A phenylalanine, with one proline before it and two after, marks an unusually ring-rich loop on the target, a gammaproteobacterial protein with a family 3 solute-binding domain. The site considered here took in that loop, the strand that follows it, and two helical regions bearing both charged and nonpolar side chains. All structures and outcomes below came from computation, and none was measured in an experiment.

The target sequence was: MLPSLRALLGASLFCVLSSAALAEEPPLRIASDVPFPPYEMLTADGEFTGFEVELVNAICERMQRRCEWQAQSFDGIIPGLLARKYDIIASSMLMTPARQQQVSFAKAYYFNPSVWVGPADRPLEVDEQADLSGKRIGVQRASVQDDYVTATHPEADIRRYTTVDTVAVDMQAGRLDLIFANLPQAQALLLDDAAYAIQGEPVRGPEAIFGKGTSAAFRKRDTALVEAFNRGLDEVMANGTYDEIMQRYFDYDIRPTE

The starting design, a 79-residue minibinder, was: EPPEVYFYKVPEELYENIRKQVEKWVKKFEEKHGVKIDVVWVYPRSKNRYMGILIDSKGPPYKAKLKLDKNGKLKIKES

In silico complex, binder last:
Amino acid sequence: MLPSLRALLGASLFCVLSSAALAEEPPLRIASDVPFPPYEMLTADGEFTGFEVELVNAICERMQRRCEWQAQSFDGIIPGLLARKYDIIASSMLMTPARQQQVSFAKAYYFNPSVWVGPADRPLEVDEQADLSGKRIGVQRASVQDDYVTATHPEADIRRYTTVDTVAVDMQAGRLDLIFANLPQAQALLLDDAAYAIQGEPVRGPEAIFGKGTSAAFRKRDTALVEAFNRGLDEVMANGTYDEIMQRYFDYDIRPTE
Amino acid sequence: EPPEVYFYKVPEELYENIRKQVEKWVKKFEEKHGVKIDVVWVYPRSKNRYMGILIDSKGPPYKAKLKLDKNGKLKIKES
Repeated sequence: MLPSLRALLGASLFCVLSSAALAEEPPLRIASDVPFPPYEMLTADGEFTGFEVELVNAICERMQRRCEWQAQSFDGIIPGLLARKYDIIASSMLMTPARQQQVSFAKAYYFNPSVWVGPADRPLEVDEQADLSGKRIGVQRASVQDDYVTATHPEADIRRYTTVDTVAVDMQAGRLDLIFANLPQAQALLLDDAAYAIQGEPVRGPEAIFGKGTSAAFRKRDTALVEAFNRGLDEVMANGTYDEIMQRYFDYDIRPTE
Repeated sequence: EPPEVYFYKVPEELYENIRKQVEKWVKKFEEKHGVKIDVVWVYPRSKNRYMGILIDSKGPPYKAKLKLDKNGKLKIKES
């Protein structure tokens, strides 16, 4: 009786210690400003889903961490992180210099490139070495696209507009040979029309103009968490999981630059 | 049972028309693919053009392109 009871208590204590060790790893709390389709959305049951949600959950699996999502408006999302209301922001947050002063980011995990768009029936091979003298190029004034075209093709007739909508109107009126715009904007305004096509390759750099892209944000002191997240991201990108998730949400390449 | 249809930055006057046509199309989609779609998120691509993300709680999401003509008819294509 006593040896069997001590053995049962020892086994129970060992099982309790094992359970307590597992319980000492609380979930990572992730804040997101939902909805923002297709990146973060809700199911009928109010659960988080979308491209960024699936990607970050796959990263959490590689980290062997449970991750729990909560809604937070974007304007309060960094203050909430700094106040420790959650541990991670995953909310389509662009890695701007100003934000990098407040928080740490993981490596970029998606990037919307900029694209050259022109008439589909008169394709141009556009790259940084192309001579665009005499070409009328539309950009939004003071945008990263303006900065890029100004730096790489100062020989072009660069026409600067207040909005991308007005750039698209002039393209449609035949007053521009090319536009250079963010890919989602180009799709919204021109690329659904077969008369227009992307010319050359999508542009993702230099980083000094376009920034690093989008990623998850962390408190600056949480360096070990960022490193673990980056290792998980590397694994998800290397093992095909990233591409599988991306193809479910996008018909274009949203992968970050390396 | 039809899916819940949610809208992001779509004019509210279009909600009922888009919802009805999406529900009808999704029923055919479910029969074709042998799946159950619980939610569709509809968001703009451009004027009168939308993207639909079809969410299956037990499987992967699907996507479809939506085009609304001047008569209010919605053309829906898997993408």

The binder met the target with a four-stranded sheet. Its Y8, W41 and Y43 lay along the target's P35–L42 segment, and its I53 rested against the target's P38, M41 and Y249. Its R45 and S46 reached the target helix bearing A188 and D192, while P60, P61, K63 and K65, on its fourth strand, faced the target's Q247–D251 stretch. Each variant was made from the current lead, at first the starting design, and compared with it.

Variant 1 combined K47F and I55V, and the pair was predicted to weaken the interaction greatly. In the binder, K47 sat in a loop without any lasting hold on the target, and I55, on the third strand, only grazed the target's M41, L42, T43 and T49. The variant could not be placed reliably on the target. Such faint starting contacts do not explain so large a loss, and the two replacements could not be told apart. Neither was kept.

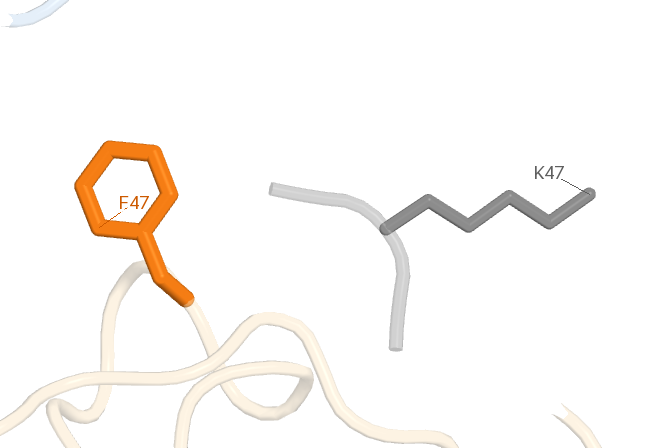
K47F is shown with the variant laid onto the earlier design's pose, the old side chain in gray and the new in orange; target residues, blue in these close-ups, are too distant to appear here. Only one of the repeated predictions is pictured each time, with dashes for its possible hydrogen bonds; the description keeps to bonds found in a majority of the models.

Variant 2, with P60T and P61L, probably bound the target worse, by the modelling. Both binder prolines had leaned on the target's R248, and P61 also touched Y249. Without them, the position of the binder became uncertain. Proline restricts the backbone as well as offering a compact nonpolar ring, so the double replacement may have disturbed both local shape and fit, although the loss could not be assigned to either position. The current lead was unchanged.

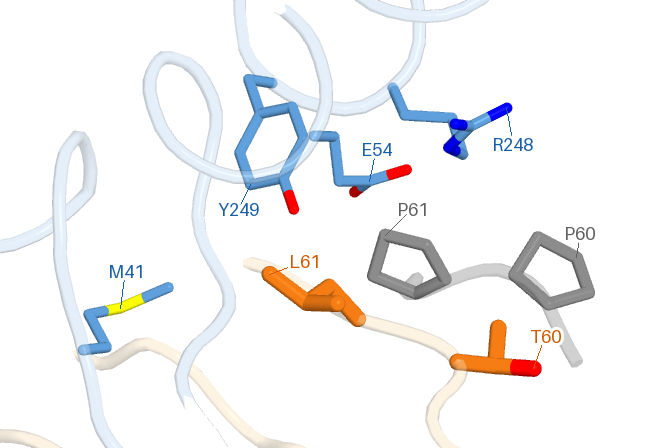
P60T and P61L are shown with the target's M41, E54, R248 and Y249.

In variant 3, the predicted effect of R45I was weaker binding. R45, on the binder's second strand, had formed a salt bridge with the target's D192. Isoleucine is shorter and uncharged and cannot make that bond, and no dependable model of the complex emerged. In this sequence context, it seems, nothing made up for the missing arginine. The replacement was set aside.

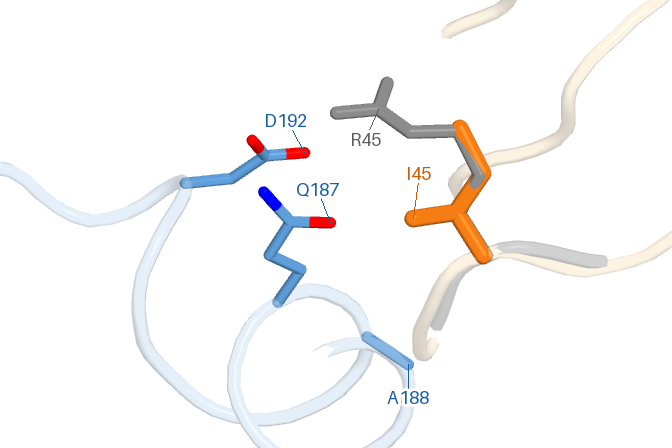
R45I is shown with the target's Q187, A188 and D192.

Relative to the current lead, D38E and V39A made variant 4 a better predicted binder. Both lay on the binder's second strand. D38 had just brushed the target's A44, whereas the longer E38 came near the target's D45, a pairing of like charges that would ordinarily be unfavorable. V39 had rested against the target's T43 and A44, and the smaller A39 kept only a glancing contact with A44. These contacts do not account for the gain. Both replacements were carried forward in the new lead.

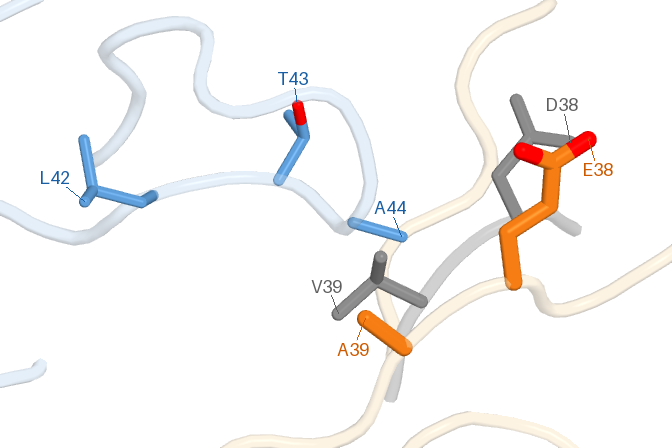
D38E and V39A are shown with the target's L42, T43 and A44.

Variant 5 introduced S46V and P60E, which together were computed to strengthen the interaction. In the current lead, the binder's S46 lay against the target's L189. Valine covered both A188 and L189, a reasonable match of a small hydrophobic side chain to a nonpolar patch of helix. At binder position 60, glutamate turned a simple contact with the target's R248 into a salt bridge. Elsewhere, the binder's K63 gained contact with R248, and its I53 drew away from Y249. Either replacement could have supplied the benefit, and both entered the lead.

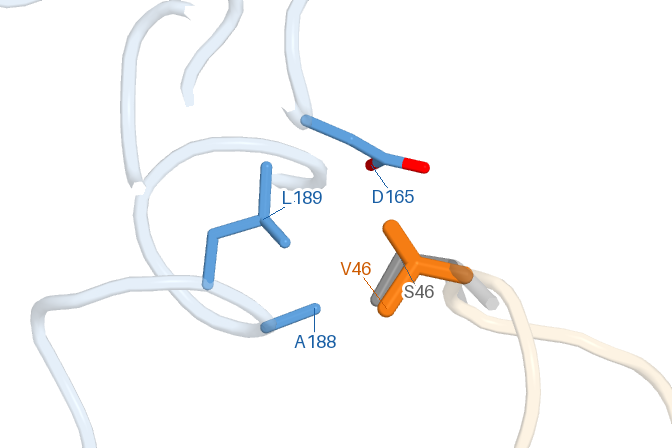
S46V is shown with the target's D165, A188 and L189.

Variant 6, carrying K63R, was expected to bind about as well as the current lead. The binder's K63 donated a hydrogen bond to the backbone of the target's Q247, ran along R248, Y249, F250 and D251, and formed a salt bridge with D251. Arginine kept the hydrogen bond and the contacts from Y249 to D251, but lost the salt bridge and the contact with R248. A long, flexible, positively charged donor therefore seemed to matter more than that particular ion pair. Lysine was retained.

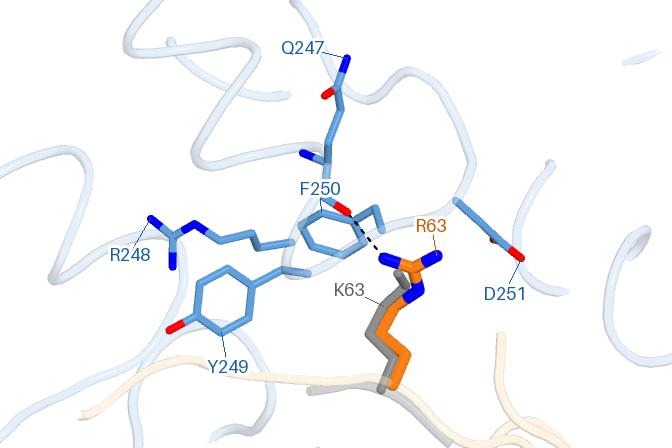
K63R is shown with the target's Q247, R248, Y249, F250 and D251.

The computed effect of E38L and E60L, in variant 7, was much weaker binding. Neither leucine found a stable partner on the target. The binder shed the like-charge pairing with the target's D45, but also gave up the salt bridge to R248. More distantly, its W41 lost a hydrogen bond to the backbone of the target's L42, while its Y6 gained one to the backbone of A44 and its I53 regained Y249. These shifts suggest that the binder had settled differently, with two hydrophobic side chains left unused beside charged parts of the target. The variant was dropped.

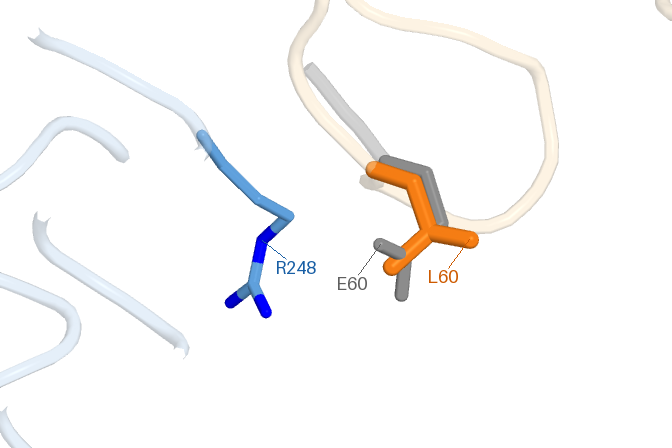
E60L is shown with the target's R248.

Compared with the current lead, R49K and K63F made variant 8 a far poorer binder in the prediction. R49, on the binder's third strand, had hydrogen-bonded to the backbone of the target's A188, and the shorter lysine held no regular contact. F63 lay against the target's P38 and Y249, but its ring could supply neither the hydrogen bond to Q247 nor the salt bridge to D251. The binder's K65 and S79 also lost their polar links to D251. The combined loss of polar anchors at two regions of the site probably outweighed the new ring contact, and neither replacement was adopted.

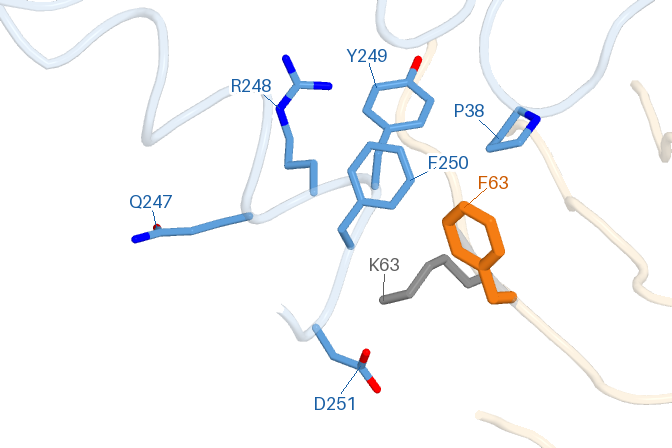
K63F is shown with the target's P38, Q247, R248, Y249, F250 and D251.

Variant 9 paired I53F with L66M, and the modelled interaction weakened sharply. The binder's I53 had fitted against the target's P38 and M41, while L66, on the fourth strand, made no consistent contact. No trustworthy arrangement of the complex was found. A rigid phenyl ring may have been too large for the space that isoleucine filled, though an effect of L66M on the binder's own fold could not be excluded. The lead stayed as it was.

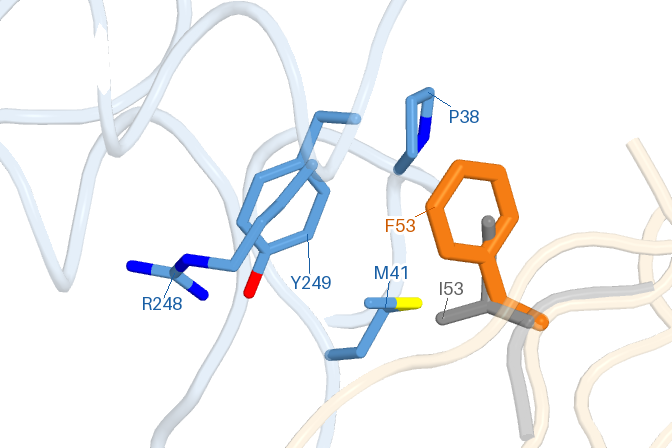
I53F is shown with the target's P38, M41, R248 and Y249.

Variant 10 applied R45I to the current lead and was predicted to bind better. The binder's R45 had touched the target's A188 and paired with D192. Isoleucine gave up the salt bridge and nestled against P184, Q185 and A188. The neighboring binder residue, V46, shifted from A188 to Q185, and I53 recovered its contact with the target's Y249.

The same replacement had lowered predicted binding in variant 3, before D38E, V39A, S46V and P60E were present. A plausible reading is that V46 and I45 together formed a nonpolar surface for the target helix, which S46 and I45 could not, although the other background changes may have contributed. R45I was carried forward.

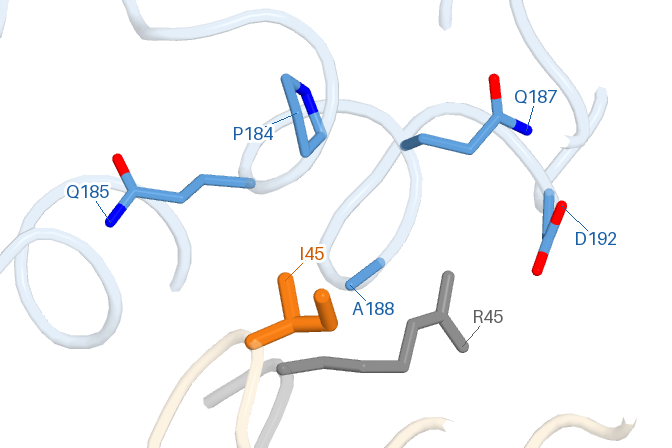
R45I is shown with the target's P184, Q185, Q187, A188 and D192.

In variant 11, the likely effect of K63Y was a steep fall in predicted binding. The binder's lysine had extended along the target's Q247–D251 stretch, making its backbone hydrogen bond and salt bridge, and with tyrosine the complex could no longer be modelled with assurance. Tyrosine can donate a hydrogen bond, but it is bulky, stiff and neutral. Since this replacement stood alone, it supported the inference that the position suited a flexible cation better than a ring. K63 remained.

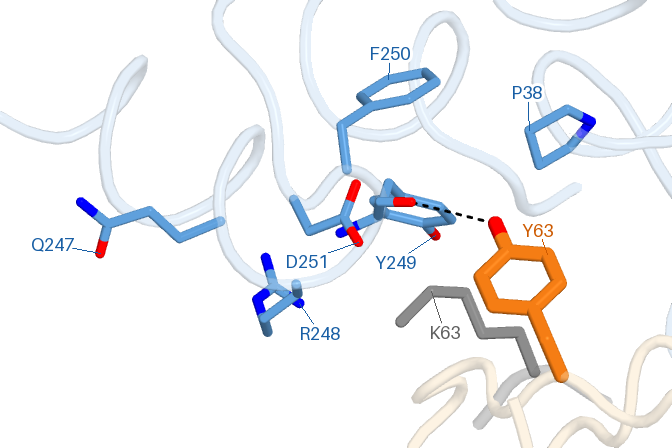
K63Y is shown with the target's P38, Q247, R248, Y249, F250 and D251.

Relative to the current lead, Y8L and E38L made variant 12 a much poorer predicted binder. Y8, on the binder's first strand, had covered the target's P35, F36 and P37, and E38 had sat near the target's D45. The variant had no well-defined placement. Aromatic faces stack well against proline rings, and leucine may have been unable to cover the same surface. However, E38L had also been present in variant 7, so the loss could not be attributed to Y8L alone. Both were discarded.

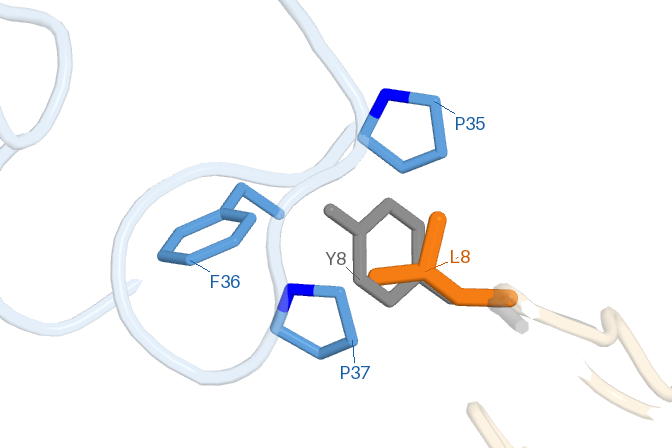
Y8L is shown with the target's P35, F36 and P37.

Variant 13 joined W25F to K63R, and the computed interaction was essentially unaltered. Position 25, in the binder's helix, stayed clear of the target with either ring. R63 again preserved the hydrogen bond to the target's Q247 backbone and the contacts from Y249 to D251, without the salt bridge or the contact with R248. The binder's I53 slipped off the target's Y249 at no evident cost. The result agreed with variant 6, and the current lead was kept.

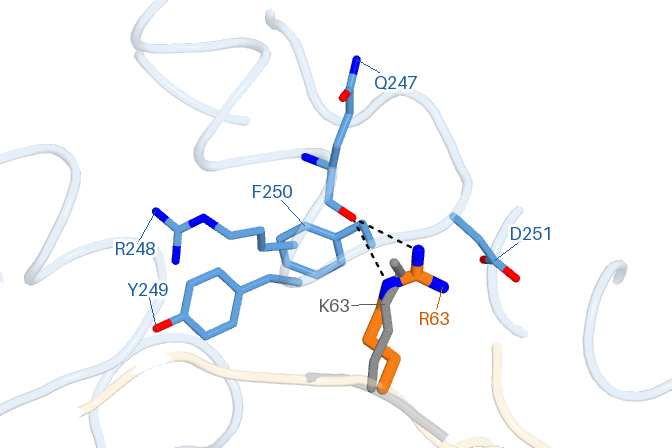
K63R is shown with the target's Q247, R248, Y249, F250 and D251.

Variant 14, with Y43F and M51Q, probably bound about equally, according to the models. The binder's F43 lay on the target's P37 and P38 just as Y43 had, suggesting that the ring made the useful contact and the hydroxyl was dispensable. Position 51, on the binder's third strand, did not engage the target as either methionine or glutamine. The binder's I45 lost touch with the target's Q185. Neither replacement was taken up.

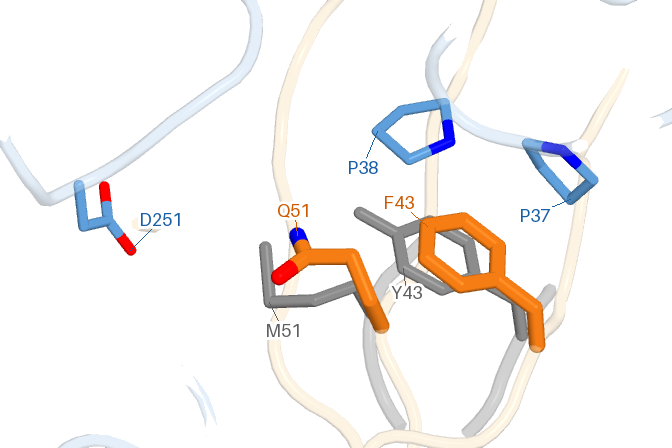
Y43F and M51Q are shown with the target's P37, P38 and D251.

The expected effect of V46I and R49M, in variant 15, was weaker binding. The binder's V46 had touched the target's Q185 and L189, whereas I46 reached only L189. M49 still rested on the target's A188 but could not reproduce arginine's hydrogen bond to its backbone. The binder's I45 also lost P184 and Q185, and its I53 lost Y249. Added bulk at position 46, the missing hydrogen bond, or both may have loosened the fit to the target helix. The variant was not kept.

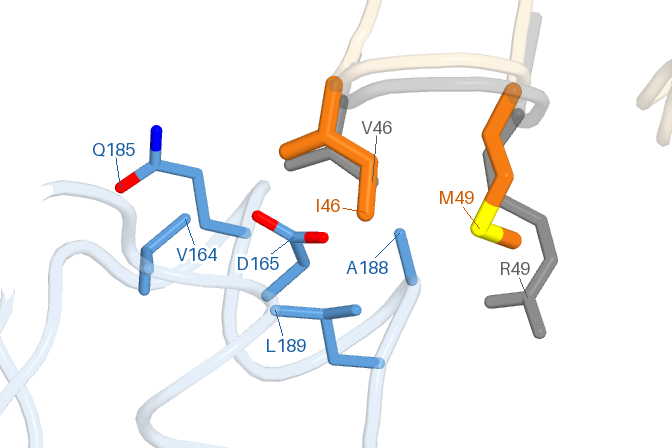
V46I and R49M are shown with the target's V164, D165, Q185, A188 and L189.

Compared with the current lead, Y43R made variant 16 a far poorer binder by prediction. The binder's tyrosine had lain across the target's P37 and P38, and with arginine no convincing bound structure was obtained. Those prolines offer a nonpolar surface and no countercharge. Together with the tolerance of phenylalanine, this pointed to a preference for an aromatic ring at binder position 43, and the tyrosine stayed.

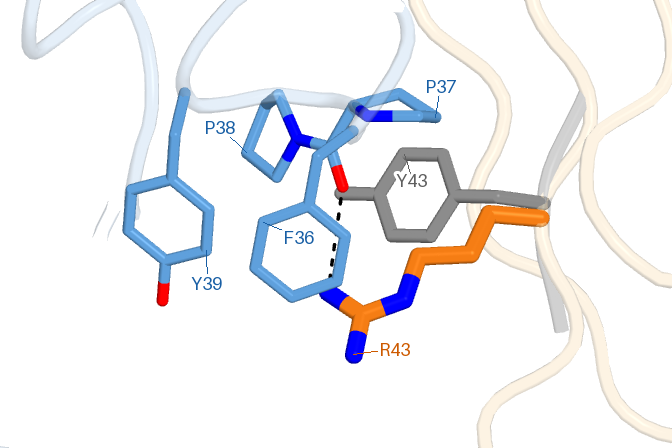
Y43R is shown with the target's F36, P37, P38 and Y39.

Variant 17 carried E60D, which left the predicted interaction much as it was. The binder's E60 had formed a salt bridge with the target's R248, while aspartate, one methylene shorter, made no persistent contact. The salt bridge was thus apparently dispensable, and it is unlikely by itself to explain the gain in variant 5 or the loss in variant 7. Glutamate was retained.

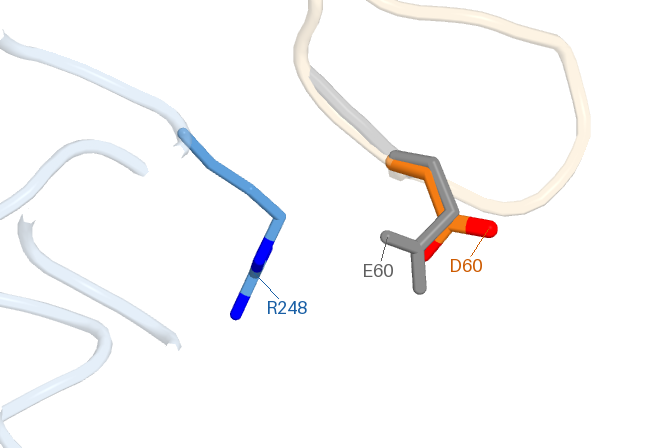
E60D is shown with the target's R248.

The best design overall was variant 10, which carried D38E, V39A, R45I, S46V and P60E. It was predicted to bind far better than the starting design, and its interface was modelled with confidence.

Its sequence was: EPPEVYFYKVPEELYENIRKQVEKWVKKFEEKHGVKIEAVWVYPIVKNRYMGILIDSKGEPYKAKLKLDKNGKLKIKES

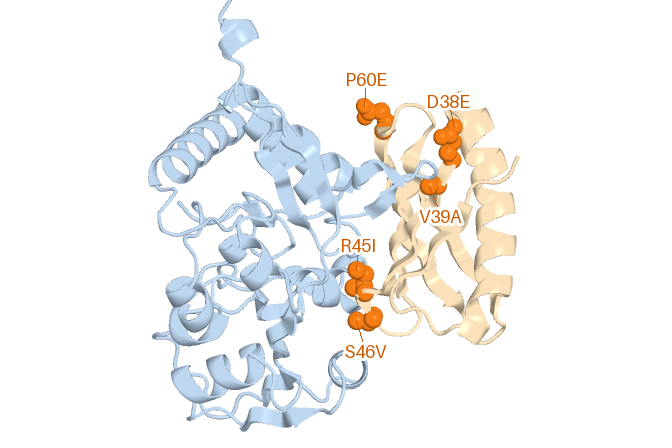
The whole final complex is shown with the target in pale blue, the binder in pale orange, and the side chains that differ from the start as orange spheres.

Taken together, the predictions favored aromatic rings over the target's proline-rich loop. Binder position 43 accepted tyrosine or phenylalanine but not arginine. Y8 and W41 covered the rest of this surface, with W41 also hydrogen-bonding to the target's L42 backbone, although Y8 was never replaced alone and W41 was never replaced at all. Beside them, the binder's I53 and P61 met the target's Y249, and the paired replacements that altered either one fared worse.

At the target's P184–L189 helix, the models favored compact, branched hydrophobic side chains, I45 and V46, with the binder's R49 bonding to the A188 backbone. Isoleucine at position 45 helped only in the later background that included V46. Along the target's Q247–D251 stretch, they favored lysine or arginine at binder position 63, able to reach the Q247 backbone, with K65 and S79 adding polar links to the target's D192 and D251. Either acidic residue served at binder position 60. The changes to avoid, on these predictions, were a ring at position 63 and a positive charge at position 43 and, less certainly because they were tested in pairs, a larger side chain at 53, the loss of arginine at 49, and leucine at 38 or 60.